User: How can a small protein grip an exposed strand edge, where backbone groups need hydrogen bonds and greasy side chains lie among charged ones? The target is a bacterial DUF5615 domain-containing protein, and the binder is an 88-residue minibinder.

Target: MRFIIDAQLPPALARFLASLGEEAIHVLDAGLLEADDGEIWSFALDNGWVIITKDDDFQFRASVSKLYPRIVWVRVGNCSKQKLLEIFKKHWDAIKQELEAGAFLVEVI

Starting binder: MSLLERAEEAYRRLMRIAREEGNPLIYSKVERHFNLFKEAYEAGKRGEDLSRHALVFALDGFSGASDEALRLVAEFYNIIREAMKEVQ

Structure prediction before any mutation:
């Protein structure tokens, strides 16, 4: 699976996932920092990428769309970058298991 | 009624419907998520760091459920989301 990480999440998250052997890129490094949510959506859908985001816009778009990319929706409250990385370090295996089981919308709260 | 009490009520209603319909996917996923939610909610009420208690669940994948069961699933997870906002 390939992951694209939205601007509201830190680039360090992409590096963390890469350190686990995942193909992951942050929109900053993908040249998509100025891309709107629709552009990120189309890129992910067309190329089979999973979106990792804190934004509820992607979940909303999925709720009104027939086809949508796989989404990991990070809904943990305001937290430091280090706390966010700790959450992903602890829970990444569970997130991946849901995606591999065919889930299209995985929520992290 | 507290958000925890609302979640418990929604959980019980959903578990009853899942048993009546014979949908083991609903009751296995929902039971696990409810237990994890209770642990996280109680930790949050104590002011603990919730990085160890993040909840991971799929928002889809309830195939075979009736329309009533799906409505209860949506209600249950909405209450959980509200409750976690309260303690995060």
């Amino acid at each position: 699976m390939r992951f694209i990480i939205d601007a509201q999440l830190p680039p360090a998250l992409a590096r963390f996932l890469a350190s686990l052997g995942e193909e992951a890129i942050h929109v900053l490094d993908a040249g998509l920092l100025e891309a709107d949510d629709g552009e990120i959506w189309s890129f992910a859908l067309d190329n089979g990428w999973v979106i990792i985001t804190k934004d509820d816009d992607f979940q909303f778009r999925a709720s009104v769309s027939k086809l949508y990319p796989r989404i990991v929706w990070v809904r943990v409250g305001n937290c430091s970058k280090q706390k966010l990385l700790e959450i992903f370090k602890k829970h990444w295996d569970a997130i991946k298991q849901e995606l591999e089981a065919g889930a299209f919308l995985v929520e992290v709260i | 009624m507290s958000l925890l009490e609302r979640a418990e009520e929604a959980y019980r209603r959903l578990m009853r419907i899942a048993r009546e319909e014979g949908n083991p996917l609903i009751y296995s996923k929902v039971e696990r998520h409810f237990n994890l939610f209770k642990e996280a909610y109680e930790a949050g009420k104590r002011g603990e760091d919730l990085s160890r208690h993040a909840l991971v669940f799929a928002l889809d994948g309830f195939s075979g459920a009736s329309d009533e069961a799906l409505r209860l699933v949506a209600e249950f997870y909405n209450i959980i989301r509200e409750a976690m906002k309260e303690v995060q």

Model: The starting design pairs a strand with that edge. Binder Leu55, Phe57 and Leu59 form backbone hydrogen bonds with target Ile109, Glu107 and Leu105, respectively. Every structure and binding effect here is a computational prediction, not a measurement.

User: What does the first step, L55R, do?

Model: Predicted affinity is essentially unchanged, so the parent, the best design so far, stays. The binder strand trades its backbone bond to target Ile109 for packing against Ile109 and Glu107 and a salt bridge to Glu107. The pose changes too, and gains may offset losses.

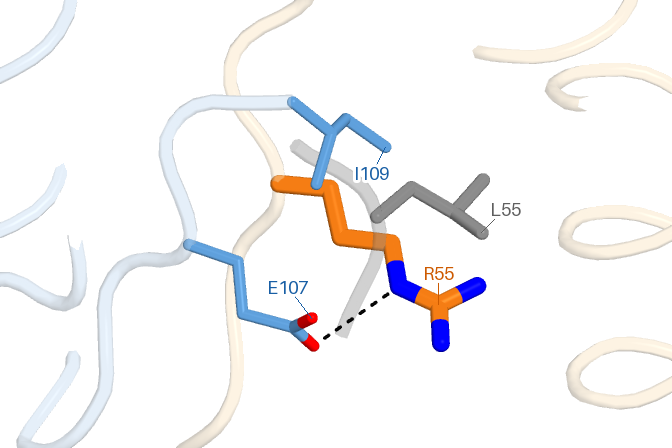
L55R near target Glu107 and Ile109, with the old binder overlaid on the new pose, the old side chain gray, the new orange and target residues blue. Dashes in these pictures mark polar contacts in a single prediction; some don't hold up in repeat predictions, and the text doesn't count them.

User: And the loop substitution D60R?

Model: It is predicted to weaken binding. Binder Asp60 rests against target Ala103 and Phe104 and hydrogen-bonds to the Phe104 backbone. Arginine yields no reliable pose, perhaps because its long, positive side chain cannot accept that bond.

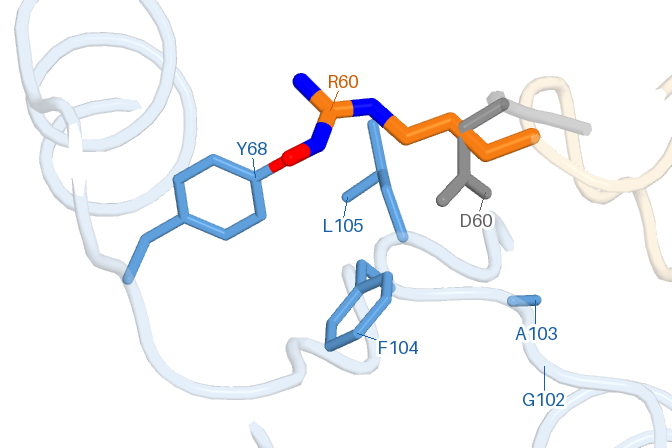
D60R beside target Ala103, Phe104 and Leu105.

User: What about K29N/A54S/R81E?

Model: This ranks lower, and its placement is uncertain. In the parent, Lys29 only grazes target Glu98, Ala54 meets target His91, and Arg81 forms a salt bridge with target Glu107. Glutamate might repel Glu107, but the three effects cannot be separated.

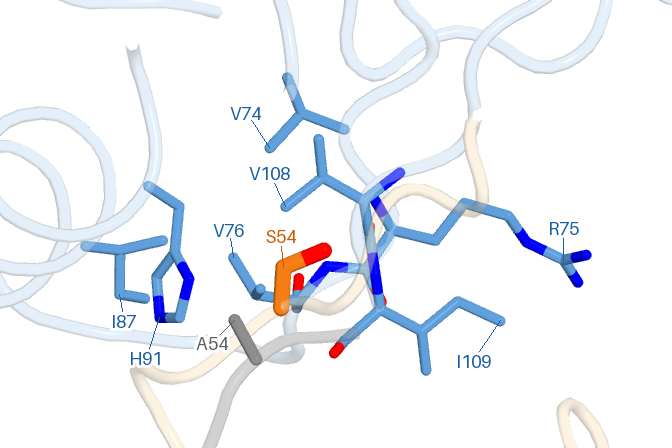
A54S overlaid on the parent's pose, near target Ile87, His91 and Ile109.

User: How does I26V, in the second helix, fare?

Model: Predicted affinity increases, making this the parent. Neither isoleucine nor the smaller valine steadily touches the target, so direct contacts do not explain it. Elsewhere, binder Leu50 gains packing against target Lys83 and Ile87, and binder Ser51 against Glu86, while binder Phe57 leaves Ile109 and binder Lys85 loses its like-charge encounter with Arg75.

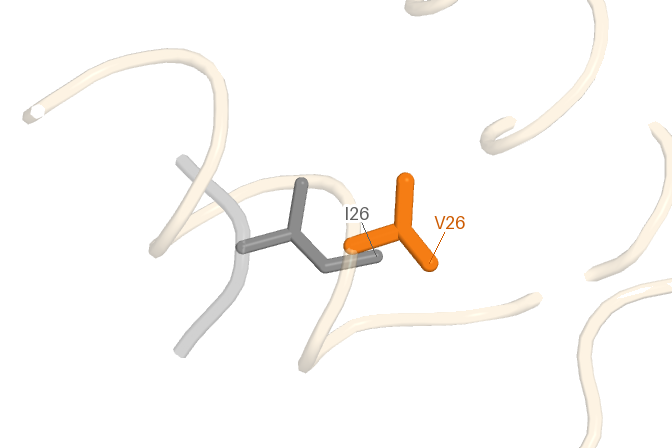
I26V, with no target residue close enough to draw.

User: What happens with D60Y?

Model: Predicted affinity decreases sharply, and no dependable pose emerges. Binder Asp60 now bonds to the backbones of both target Phe104 and Leu105, an arrangement a bulky ring probably cannot reproduce.

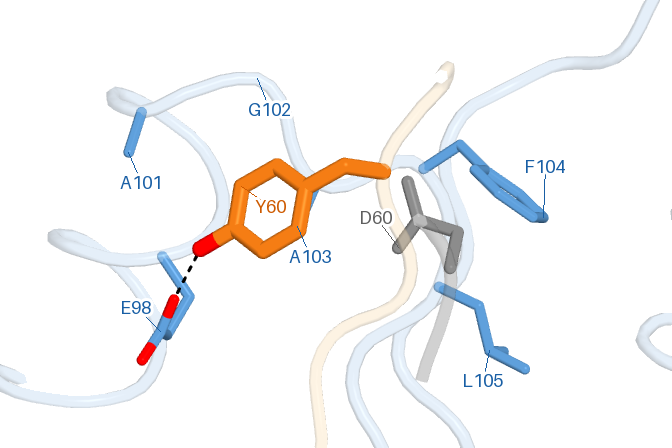
D60Y near target Ala103, Phe104 and Leu105.

User: And D60R on this parent?

Model: It ranks far lower, again without a settled pose. The target backbone at Phe104 and Leu105 seems to prefer aspartate's compact carboxylate.

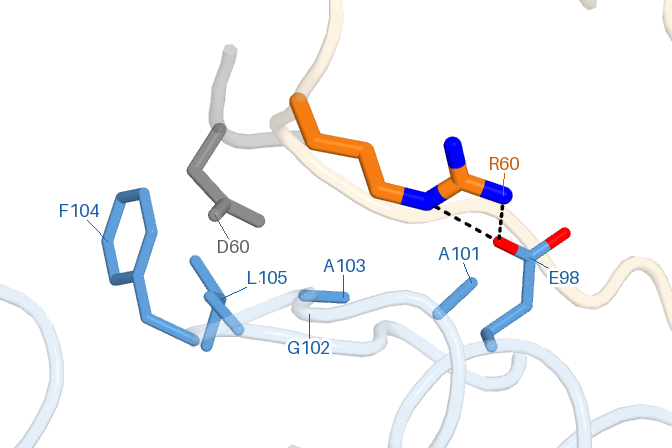
D60R near target Glu98, Phe104 and Leu105.

User: What does S51A do?

Model: It is computed to be strongly unfavorable. Binder Ser51, in a loop, touches target Glu86 and Ile87 and bonds through its backbone to His91. Alanine retains that backbone, yet the pose becomes uncertain, so the hydroxyl may help shape the loop.

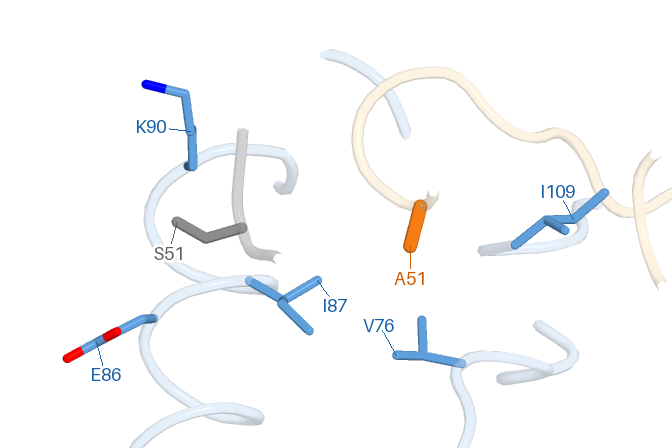
S51A overlaid on the parent's pose, near target Glu86 and Ile87.

User: How about L50E/F57L/G61I?

Model: The variant is predicted to bind far worse and cannot be placed reliably. The parent's Leu50 lies against target Lys83 and Ile87, its Phe57 pairs with the target Glu107 backbone, and its Gly61 has no consistent contact. Any of the three substitutions could contribute.

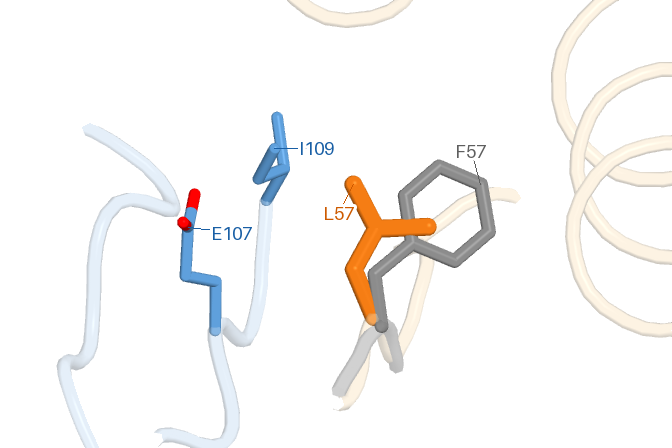
F57L beside target Glu107 and Ile109.

User: And L50E alone?

Model: Predicted affinity falls steeply here too, with no trustworthy pose. Leucine suits target Ile87 and the hydrocarbon stem of Lys83, whereas burying a carboxylate there is probably costly.

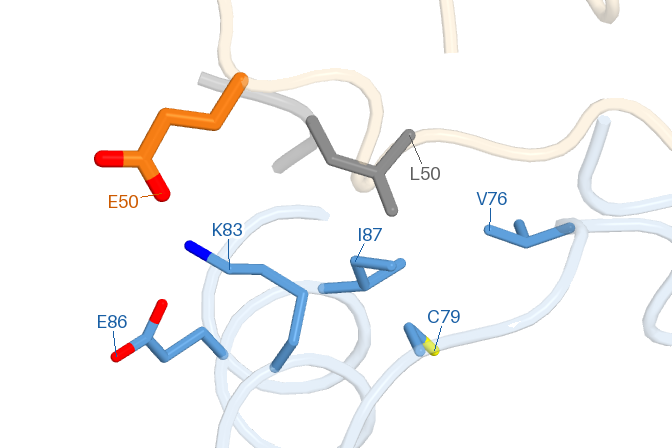
L50E overlaid on the parent's pose, near target Lys83 and Ile87.

User: What comes of A54N/F57N/R81Y?

Model: It is predicted to strengthen binding and becomes the parent. Binder Asn54 keeps alanine's contact with target His91, reaches Ile87 and Ile109, and bonds to the Ile109 backbone. Binder Asn57 keeps the strand pairing and adds packing and a hydrogen bond with target Glu107. Binder Tyr81 gives up the Glu107 salt bridge but lies against target Arg75 and Ile109, without arginine's like charge.

Meanwhile, binder Leu59 gains packing with target Trp73 and Leu105, while binder Leu50 loses its packing and binder Arg32 its salt bridge to Glu98. This step alone cannot assign credit.

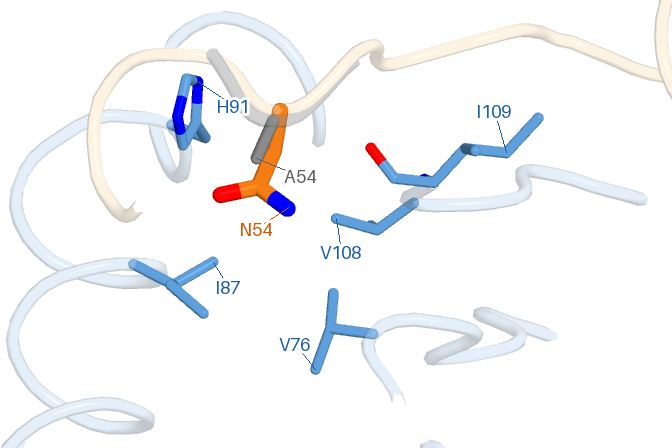
A54N among target Ile87, His91 and Ile109.

User: What about reverting one, with N54A?

Model: That ranks higher and is carried forward. Binder Ala54 gives up target Ile87 and Ile109, but still touches His91 and now bonds to it through its backbone. Asparagine's extra contacts are evidently dispensable, and a small residue may let the loop sit better.

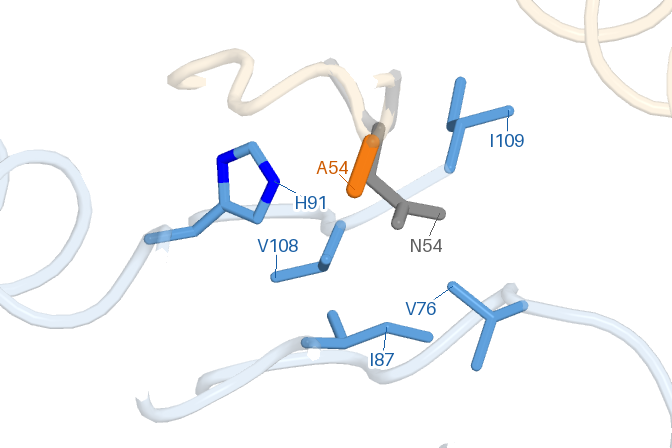
N54A near target Ile87, His91 and Ile109.

User: How does R52S/N57L/Y81R compare?

Model: It is computed to be highly unfavorable. Binder Ser52 still touches target Lys90, but binder Leu57 swaps the side-chain bond to Glu107 for packing against Ile109. Binder Arg81 regains the Glu107 salt bridge while putting positive charge beside target Arg75. Backbone bonds from binder Ser51 and Leu59 also vanish, suggesting widespread disturbance.

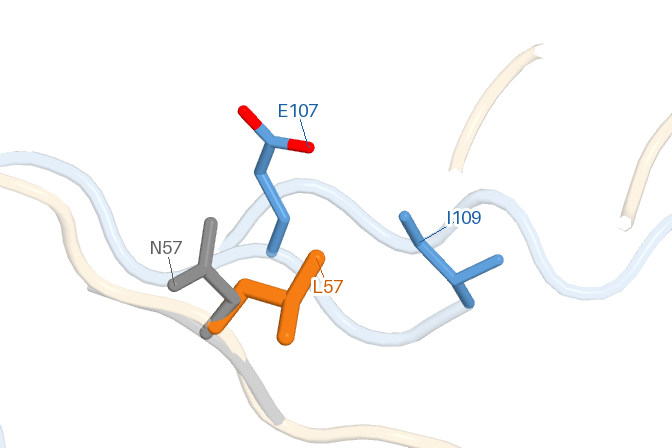
N57L beside target Glu107 and Ile109.

User: And S51A in this background?

Model: It again ranks far lower, with the pose unresolved. Binder Ser51 still meets target Glu86 and His91 in the parent, and a loop-shaping role remains plausible but unproven.

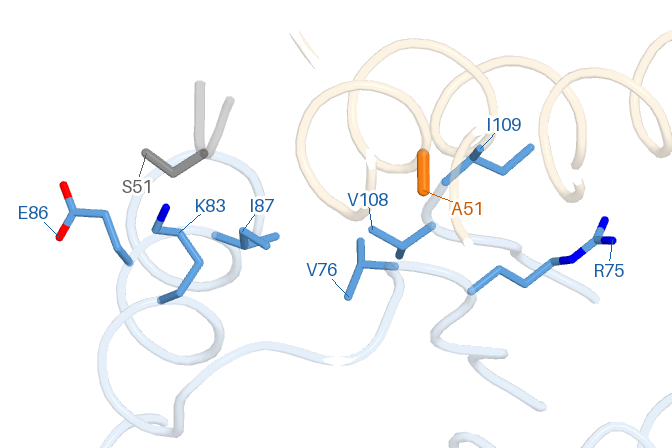
S51A overlaid on the parent's pose, near target Lys83, Glu86 and Ile87.

User: What does Y81R do by itself?

Model: Predicted affinity decreases greatly, and no reliable pose remains. Tyrosine's neutral ring probably suits target Arg75 and Ile109 better than another cation does. Earlier parents accommodate Arg81 alongside Phe57, however, so binder positions 57 and 81 appear interdependent.

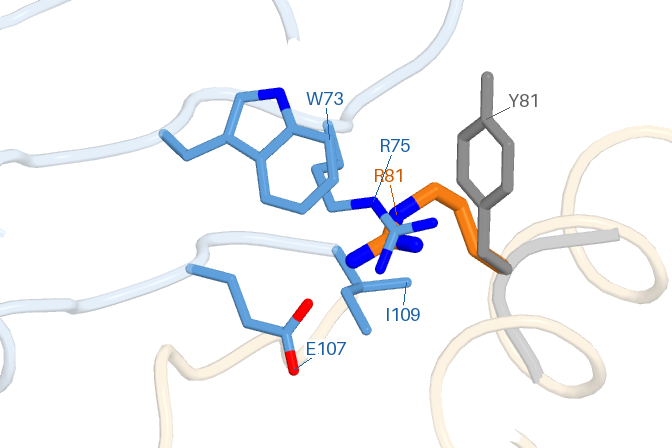
Y81R overlaid on the parent's pose, near target Arg75, Glu107 and Ile109.

User: What about L59P?

Model: It is predicted to weaken binding severely, leaving the placement doubtful. Binder Leu59 nestles against target Trp73, Leu105 and Glu107 and pairs with the Leu105 backbone. Proline lacks an amide hydrogen and restricts the chain, so it likely disrupts both pairing and packing.

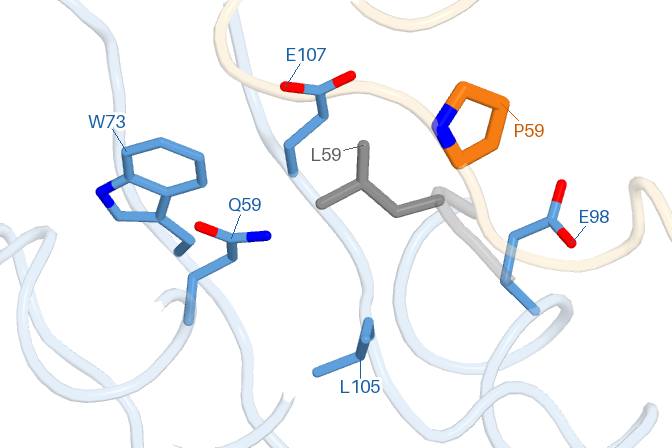
L59P overlaid on the parent's pose, near target Trp73 and Leu105.

User: And D60Y/Y81R/M84L?

Model: This ranks far lower and has no convincing pose. Binder Met84 makes no lasting contact, but the step replaces both the aspartate bonded to the target backbone and the tyrosine against target Arg75. Y81R alone already brings a large predicted loss, so M84L cannot be judged.

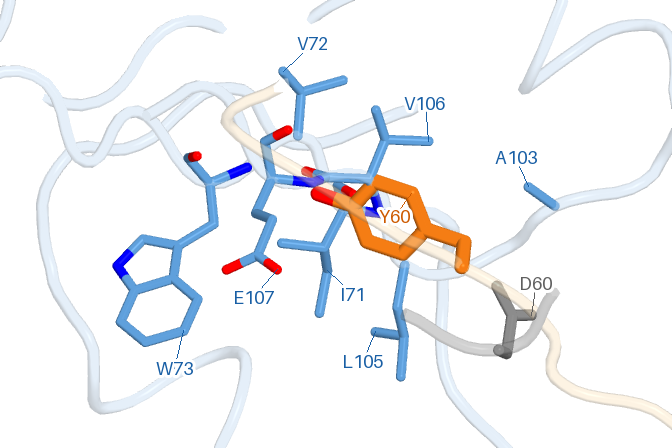
D60Y overlaid on the parent's pose, near target Trp73, Ala103 and Leu105.

User: How does N57L fare alone?

Model: It is predicted to bind much worse. Backbone pairing with target Glu107 survives, but leucine cannot hydrogen-bond to the carboxylate. The pose shifts, separating binder Leu59, Tyr77 and Asn78 from target Trp73, Ile109 and Arg75, respectively. Asparagine may keep this parent aligned.

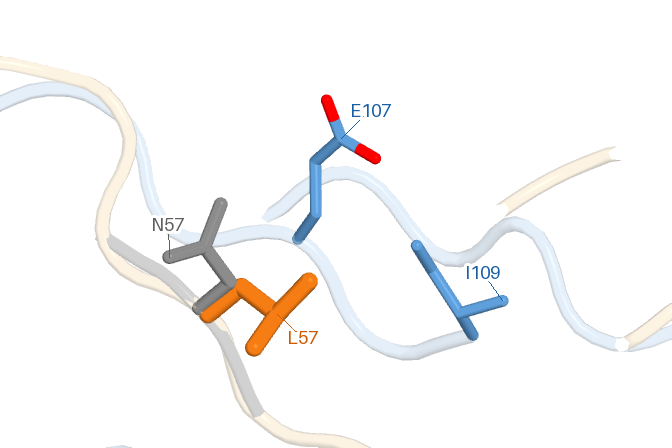
N57L next to target Glu107 and Ile109.

User: And D60Y alone on this parent?

Model: Predicted affinity drops sharply. Binder Tyr60 bonds to target Glu98 and touches Ala101, Gly102 and Ala103, but aspartate's bonds to the Phe104 and Leu105 backbone are gone. Binder Asn57 also loses its side-chain hold on Glu107, and the new contacts apparently cannot compensate.

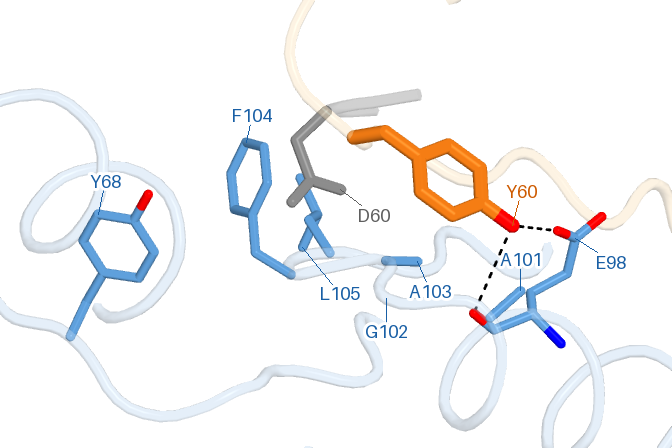
D60Y near target Glu98, Ala101, Gly102 and Ala103.

User: Which design is best overall?

Model: The one carrying I26V/F57N/R81Y, which is predicted to bind far better than the start and has a confidently modelled interface.

Final binder: MSLLERAEEAYRRLMRIAREEGNPLVYSKVERHFNLFKEAYEAGKRGEDLSRHALVNALDGFSGASDEALRLVAEFYNIIYEAMKEVQ

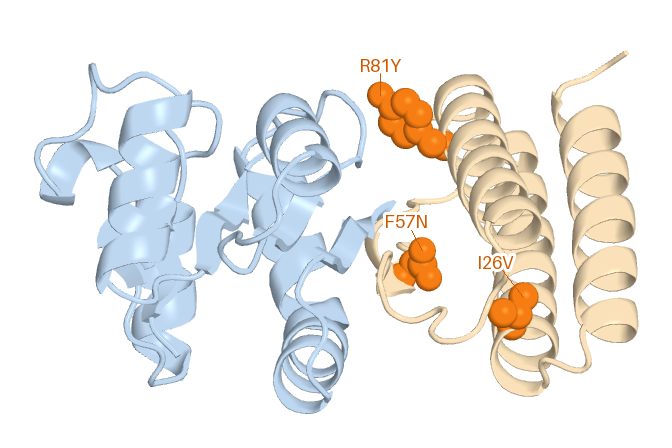
The final complex, with the target pale blue, the binder pale orange and side chains that differ from the start as orange spheres.

User: What does this target want from a binder?

Model: The predictions favor backbone pairing from binder positions 55, 57 and 59 to target Ile109, Glu107 and Leu105. Around it, they favor a hydrophobic Leu59 against target Trp73 and a compact Asp60 bonding to the target backbone. They also favor polar Asn57 at target Glu107 together with aromatic Tyr81 over target Arg75 and Ile109. Small residues, Ser51 and Ala54, suit the binder loop near target His91, and binder Val26 seems to help indirectly.

They disfavor arginine or tyrosine at binder position 60, proline at 59, alanine at 51 and, where it faces target Ile87, glutamate at 50. Once Asn57 and Tyr81 are both present, they also disfavor leucine at 57 and arginine at 81, despite the salt bridge arginine could offer.